Researcher: The target is a bacterial deazaflavin-dependent oxidoreductase of the nitroreductase family, paired with a 63-residue minibinder.

Target sequence: MMHLSTTTSCRWYGALLVSLCLFGGAPAATTWAQTEKPVTKADLEQVANESNVEITTIGRKSGKPHTKPIWFVYDQGHLYLQAGREGKTDWYQNLKKDPQLTLKIATLTFTGKAQFIDEAKETERIHNLFKQKYLAARVAGAVGSSIGHGRAVEVVLPVQ

Starting binder: STEEEIKEAAKFIFELLFYIYANSNDEEYEKDLAEFKKFTEELDPELYEEALARVEAMRAQQQ

Folding the sequences together gives this model.
């Protein structure tokens, strides 16, 4: 709960009102005034070396949230994912239907929107970023595996 | 092997198993594990079993 311009936001509107009544005017410290700070470049730099991000997407058939740990790369203000199996993974197909997503890296949780990257030169650059970070991508690529050659996605953040 | 070789094996095995979990649906998961088993279990069976246990724990939590 957190930030920015540092002040803050919520879904506990009733809780706020009730807390004021019950506590004689103290606001519900929870809460949550809905003002979560936007995720910053510095926040992302602190978690850039984590192995996985937990991505949550809305299931395209079920309508329910689905969460999986996936690889990610952070590079100079940009956050990238890639989908193996030619994009036939559930999380990638879910994003094709509804590009809104939630990411959790270590203790950092934030939302974003998928931007699909189809241009071949940019895709290759992103693949190389994954090979720089993930030994499994480098080794698998050397033996002709498609690991590390997934469909690229940039996560567009709401505010930096 | 050296400490550095152990760290590299762990990095490779964990990255690969988590990638398989992230990119395989339920029907393909066992096939994908078997395909890469010789690159992981034969490299370091203790690290392989630890990585597999973590992936299986996550799979068990799925709805």
């Amino acid at each position: 709960m957190m930030h920015l311009s540092t002040t803050t936001s919520c879904r506990w509107y009733g809780a706020l009102l009730v807390s004021l009544c019950l506590f004689g005017g103290a606001p519900a410290a929870t809460t949550w005034a809905q003002t979560e700070k936007p995720v910053t470049k510095a926040d992302l730099e602190q978690v850039a070396n984590e192995s996985n991000v937990e991505i949550t997407t809305i299931g395209r058939k079920s309508g329910k949230p689905h969460t999986k740990p996936i690889w990610f790369v952070y590079d100079q203000g940009h956050l990238y994912l890639q989908a193996g199996r030619e994009g036939k993974t559930d999380w990638y197909q879910n994003l094709k239907k509804d590009p809104q997503l939630t990411l959790k890296i270590a203790t950092l949780t934030f939302t974003g929107k998928a931007q699909f990257i189809d241009e071949a030169k940019e895709t290759e650059r992103i693949h190389n970023l994954f090979k720089q970070k993930y030994l499994a991508a480098r080794v698998a690529g050397a033996v002709g595996s498609s690991i590390g050659h997934g469909r690229a996605v940039e996560v567009v953040l709401p505010v930096q | 092997s050296t400490e550095e070789e152990i760290k590299e094996a762990a990095k490779f095995i964990f990255e690969l198993l988590f990638y398989i979990y992230a990119n395989s649906n339920d029907e393909e998961y066992e096939k994908d594990l078997a395909e890469f088993k010789k690159f992981t279990e034969e490299l370091d069976p203790e690290l392989y079993e630890e990585a597999l246990a973590r992936v299986e724990a996550m799979r068990a939590q799925q709805q």

Where is the site?

Modeller: The binder has three helices. Its first lies across the target's strand at Lys68 to Ile70, loop residues including Trp71 and Gly84, and a helix carrying Leu135 and Ala136. All structures and binding effects here are computed predictions, not laboratory measurements.

Researcher: The starting binder is our first incumbent, the design to beat. Does binding get worse or better with E15L and Y19L?

Modeller: Far worse, the prediction says. The binder's Glu15 originally hydrogen-bonds to the backbone of target Leu135 and Ala136, while its Tyr19 rests against target Trp71 and Ile147. The variant cannot be placed reliably. Leucine's side chain cannot hydrogen-bond and is smaller than tyrosine's, so either substitution could be responsible.

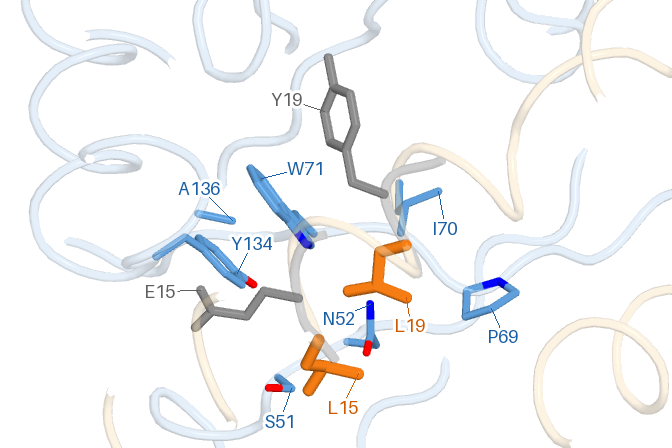
E15L and Y19L near target Trp71, Tyr134 and Ala136, with old side chains gray, new ones orange and target residues blue. The close-ups each come from a single predicted structure, whose polar contacts are dashed; the discussion ignores those that don't recur across predictions.

Researcher: Are A10R and F18I likely to make the binder stickier?

Modeller: Yes, it is predicted to be stickier, and both carry forward. Binder position 10 makes no lasting contact either way. Its Phe18 touches target Pro69, whereas Ile18, in a shifted pose, also reaches target Ile70. A compact, branched side chain may fit this strand better, though the pairing prevents assigning credit.

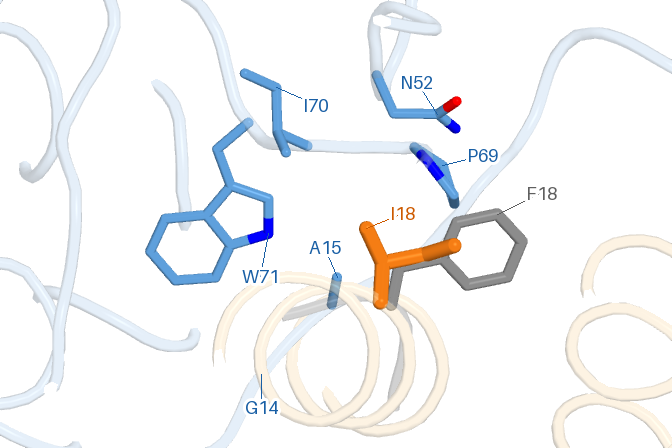
F18I beside target Pro69, Ile70 and Trp71.

Researcher: Do Y21F and D44V bring a gain in affinity?

Modeller: No, predicted affinity falls sharply. The binder's Tyr21 lies against target Lys68 and Pro69, while its loop residue Asp44 has no stable partner. No dependable binding arrangement emerges afterward. Losing the hydroxyl or disturbing the loop might matter, but the contacts cannot say which.

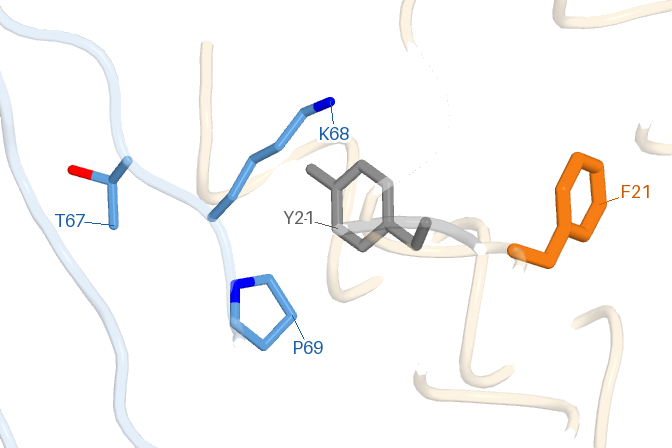
Y21F beside target Thr67, Lys68 and Pro69.

Researcher: Is binding worse or better with E15M and Q62H?

Modeller: Much worse, as modelled. In the incumbent, binder Gln62 touches target Thr67 and binder Glu15 holds the target backbone; the variant's placement is uncertain. Methionine has glutamate's reach without its carboxylate, suggesting that length alone is insufficient, although the histidine may contribute.

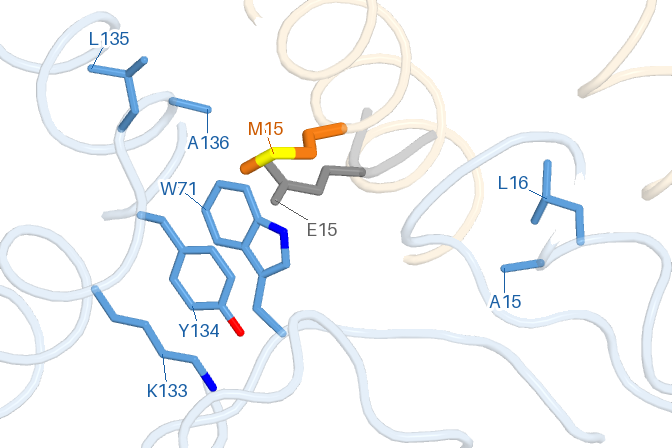
E15M near target Trp71, Leu135 and Ala136.

Researcher: Would E15S with E35D make it stickier?

Modeller: No, it is expected to be far less sticky. Binder Glu35, on the second helix, has no regular contact to lose, and the variant finds no convincing pose. Serine at 15 can hydrogen-bond, but is probably too short to replace glutamate's links to the target backbone.

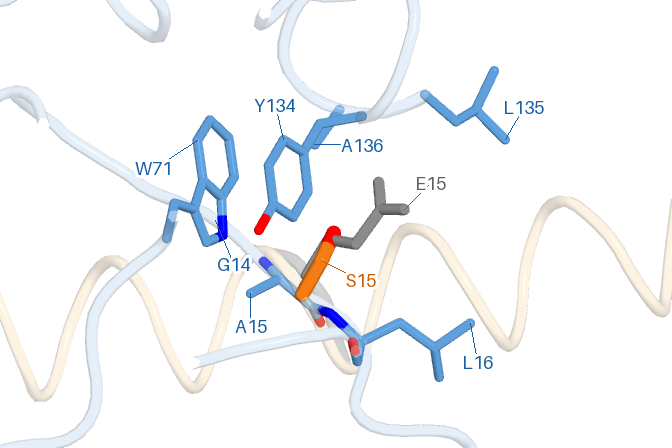
E15S near target Tyr134, Leu135 and Ala136.

Researcher: Are F12L and F14Y a gain-of-affinity pair?

Modeller: No, computed affinity drops steeply. Binder Leu12 keeps phenylalanine's target partners, Leu135, Ala136 and Val139, but may cover that hydrophobic patch less fully. Binder position 14 loses a faint contact with target Asn52, and as the pose moves, binder Lys11 loses its hydrogen bond to target Lys133.

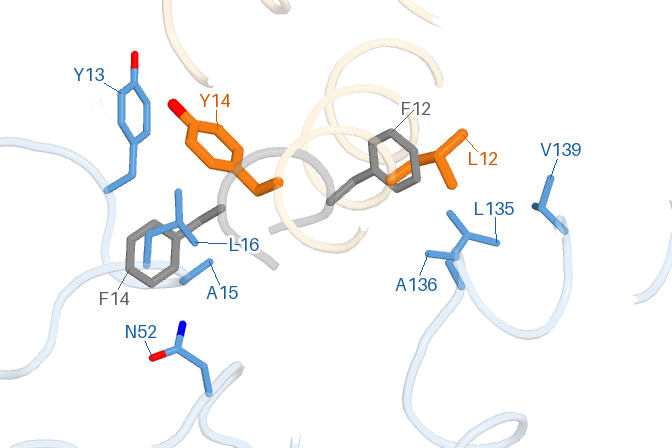
F12L and F14Y with target Asn52, Leu135, Ala136 and Val139.

Researcher: Do I18K and E28A worsen or improve binding?

Modeller: They greatly worsen predicted binding. Binder Ile18 sits against target Pro69 and Ile70, while binder Glu28 only grazes target Arg85. The variant has no trustworthy placement. Putting a charge against that nonpolar patch is a plausible cause.

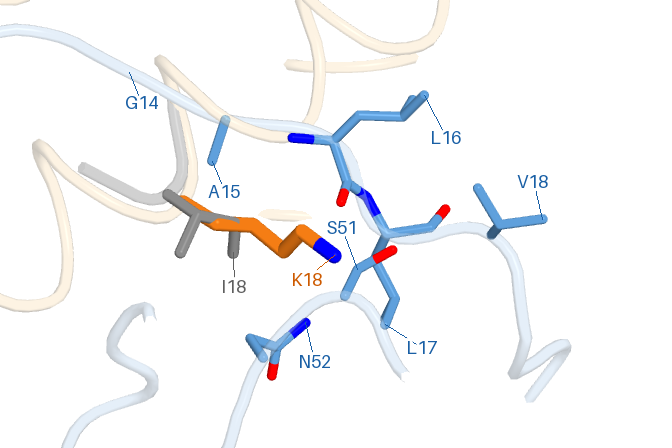
I18K with target Ser51 and Asn52.

Researcher: Is a variant with L17V and Y19R likely to be stickier?

Modeller: No, less sticky by prediction. Binder position 17 stays out of regular contact. Its Arg19 retains target Trp71 and swaps tyrosine's packing against target Ile147 for hydrogen bonds to the backbone of target Gln82, Ile147 and His149. The pose shifts and the binder's third helix loses contacts, which may outweigh those bonds.

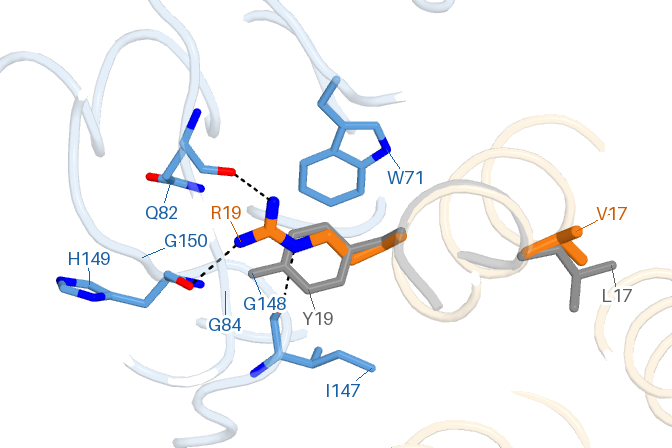
Y19R and L17V with target Trp71, Gln82, Ile147 and His149.

Researcher: Does affinity rise with Y19I and Y21E?

Modeller: No, modelled affinity is much lower. Binder Ile19 still meets target Trp71 and Ile147, adding target Leu17. But binder Glu21 only brushes target Lys68 and Pro69, losing tyrosine's packing and backbone hydrogen bond. The binder's neighboring Ala22 and Asn23 also lose bonds, suggesting this end of the helix loosens.

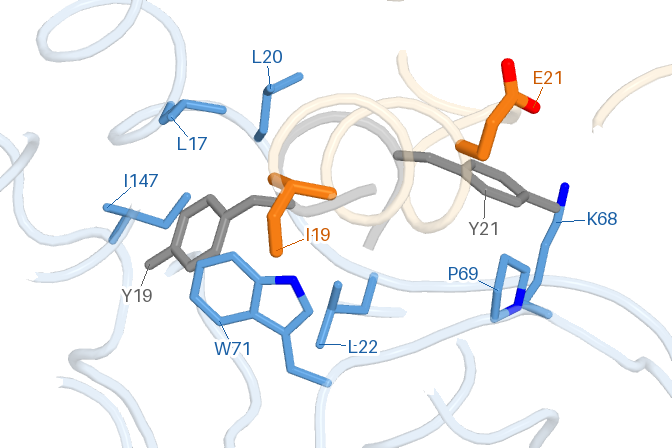
Y19I and Y21E with target Lys68, Pro69, Trp71 and Ile147.

Researcher: What about L16F with N25H, worse or better?

Modeller: Worse, according to the prediction. Binder Phe16 keeps target Ala136 and adds target Ile147, while binder His25 turns a marginal contact with target Asp90 into a hydrogen bond. Binder Asn23 stops packing against target Gly84, but the contacts do not clearly explain the decline.

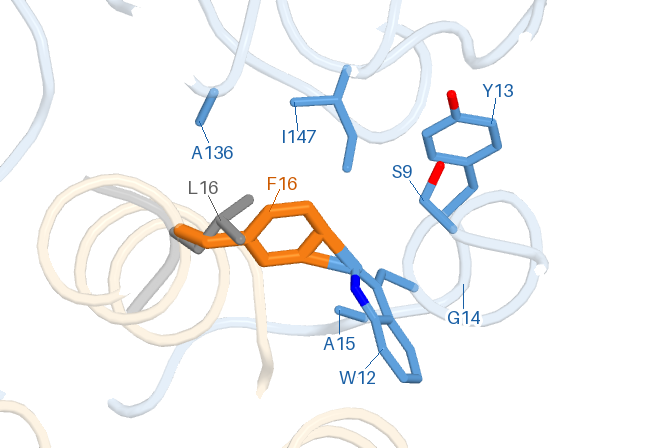
L16F near target Ala136 and Ile147.

Researcher: Should E15D and Y21F make the binder stickier?

Modeller: No, it is predicted to be far less sticky. Neither residue can be located reliably against the target. Aspartate keeps glutamate's charge but may fall short of the backbone at target Leu135 and Ala136. Y21F also appears in an earlier losing pair, so the cause remains ambiguous.

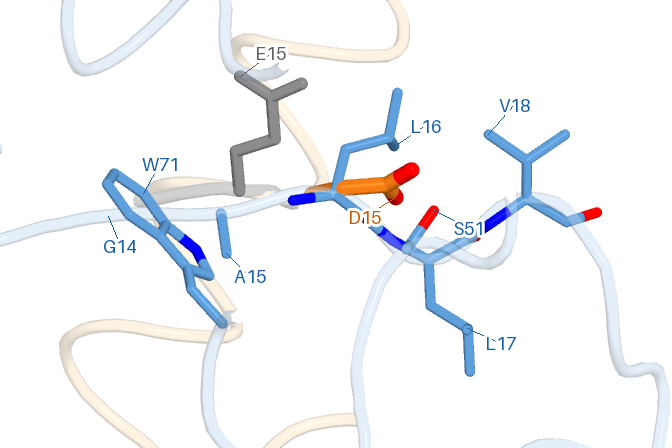
E15D with target Ser51 and Trp71.

Researcher: Is K11I with Q62F a gain-of-affinity combination?

Modeller: Yes, predicted affinity improves, making this the incumbent. Binder Ile11 gives up lysine's hydrogen bond to the backbone of target Lys133. On the third helix, binder Phe62 spreads over target Glu54, Thr67, Lys68 and Pro69, where glutamine meets only Thr67. That broader packing plausibly drives the gain.

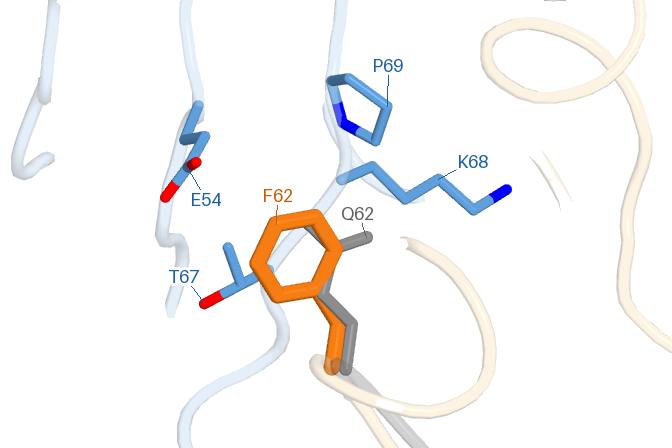
Q62F beside target Glu54, Thr67, Lys68 and Pro69.

Researcher: Does binding get worse or better with F14Y and Q61K?

Modeller: Most likely neither; predicted binding is about level, so the incumbent stays. Binder Tyr14 packs against target Ser51 and hydrogen-bonds to target Asn52, both of which phenylalanine only skims. Binder position 61 gains a salt bridge to target Glu54, but repulsion from target Lys104 may offset it.

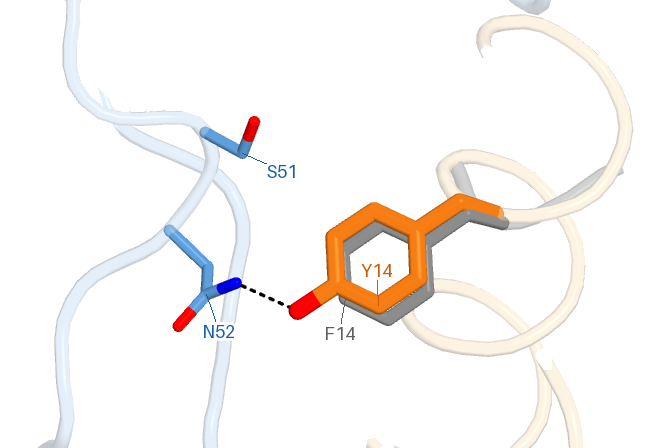
F14Y beside target Ser51 and Asn52.

Researcher: Would F14Y make it stickier alongside Y21L?

Modeller: No, far less sticky, as computed. Binder Tyr14 makes the same contacts as in the previous variant, which points toward Y21L. Binder Leu21 keeps the backbone hydrogen bond to target Lys68 and touches target Pro69, but no longer packs against the lysine. An aromatic ring probably spans the pair better.

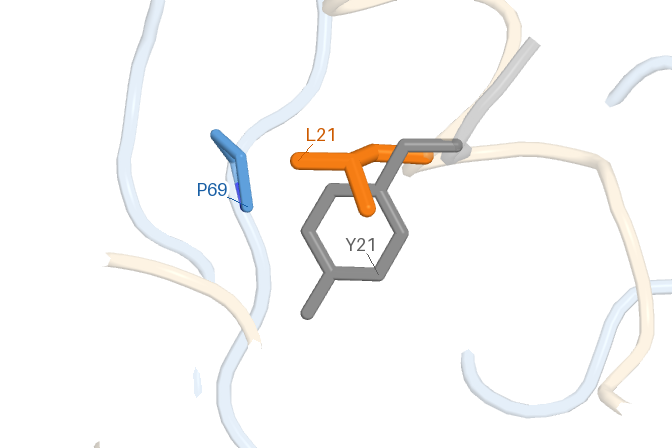
Y21L beside target Pro69.

Researcher: Do I6L and N23Q increase affinity?

Modeller: Yes, modelled affinity rises, and both join the incumbent. Binder position 6 has no consistent contact either way. Binder Gln23 keeps asparagine's hydrogen bond to the backbone of target Gly84 and adds one to that of Gln82, probably through its extra reach. Nearby, binder Asn25 gains bonds to the backbone of target Lys88 and Asp90.

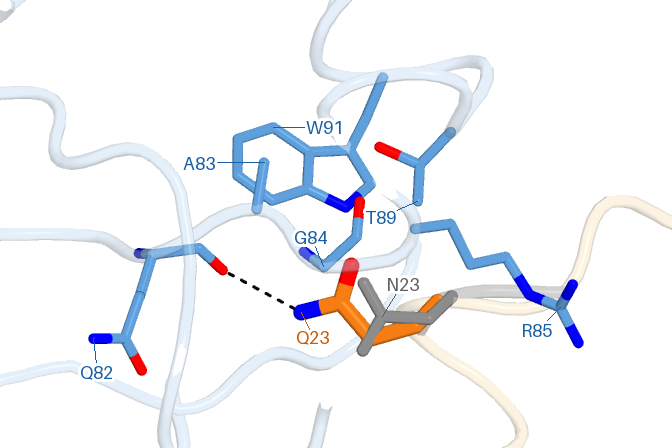
N23Q among target Gln82, Ala83, Gly84 and Thr89.

Researcher: Is binding worse or better after E8N and F39L?

Modeller: Far worse, by prediction. Binder Glu8 hardly reaches target Leu135, whereas binder Phe39, on the second helix, rests on target Val143. The variant settles into no credible pose. The smaller leucine might weaken that contact or the binder's own core, though E8N cannot be excluded.

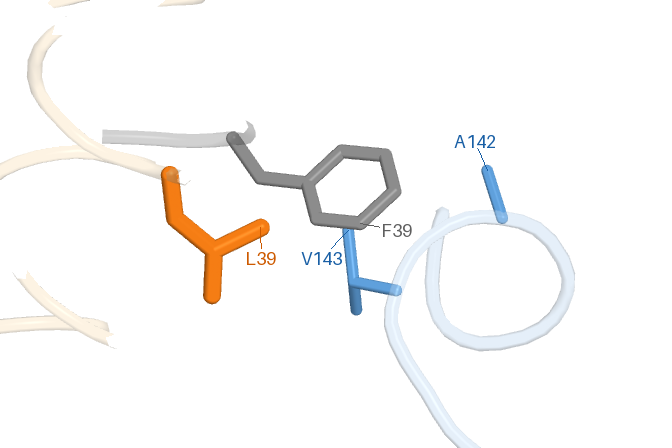
F39L near target Ala142 and Val143.

Researcher: Are Q23N and F62N likely to add stickiness?

Modeller: No, expect a large loss. Binder Asn23 loses the bond to target Gln82, and binder Asn62 keeps target Thr67 while giving up target Glu54 and Pro69. Both smaller side chains cover less of the target, so both may contribute.

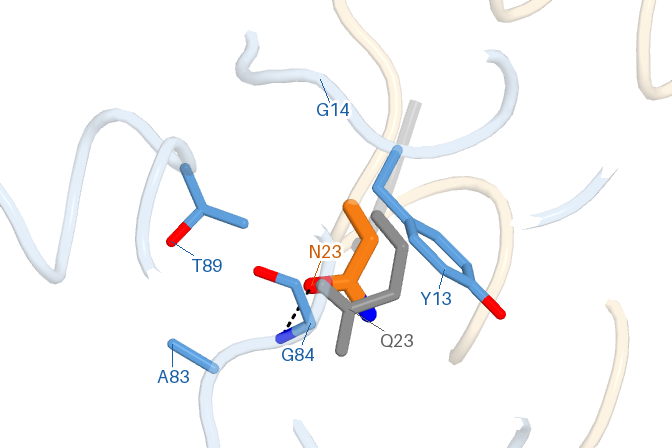
Q23N near target Ala83, Gly84 and Thr89.

Researcher: Is there an affinity gain from I18F with F62Q?

Modeller: No, predicted affinity falls a long way. Both restore starting residues: binder Phe18 loses target Ile70, and binder Gln62 merely grazes the strand that phenylalanine covers. The shifted pose also separates binder Glu15 from target Trp71. This suggests that Ile18, Phe62 or both help seat the binder.

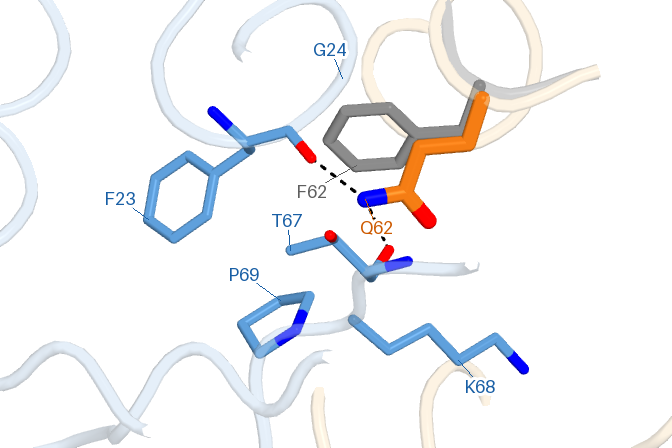
F62Q near target Thr67, Lys68 and Pro69.

Researcher: Which design comes out best overall?

Modeller: The one carrying I6L, A10R, K11I, F18I, N23Q and Q62F. It is predicted to bind far better than the start, with a confidently modelled interface.

Its sequence: STEEELKEARIFIFELLIYIYAQSNDEEYEKDLAEFKKFTEELDPELYEEALARVEAMRAQFQ

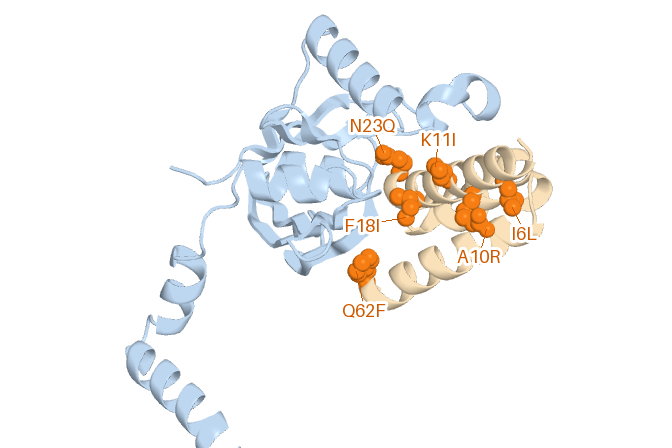
The whole final complex, with the target pale blue, the binder pale orange and side chains that differ from the start as orange spheres.

Researcher: What does this target want from a binder?

Modeller: The predictions favor a first helix that combines hydrophobic packing with hydrogen bonds to the target backbone. For those bonds, they prefer glutamate at binder position 15, reaching target Leu135 and Ala136, and glutamine at 23, reaching target Gln82 and Gly84.

For packing, they favor phenylalanine at binder position 12 against the target helix, branched isoleucine at 18 against target Pro69 and Ile70, and tyrosines at 19 and 21, facing target Trp71 and Lys68 respectively. The other helices add support: binder Phe39 meets target Val143, binder Phe62 covers target Thr67 and Pro69, and binder Asp32 forms a salt bridge with target Arg85.

The predictions discourage replacing the binder's Glu15, even with aspartate, placing charges at 18, 19 or 21, and trading those aromatic rings for smaller side chains. Extra hydrogen bonds alone do not ensure a predicted gain. Because every variant changes two residues, each single-position preference remains an inference.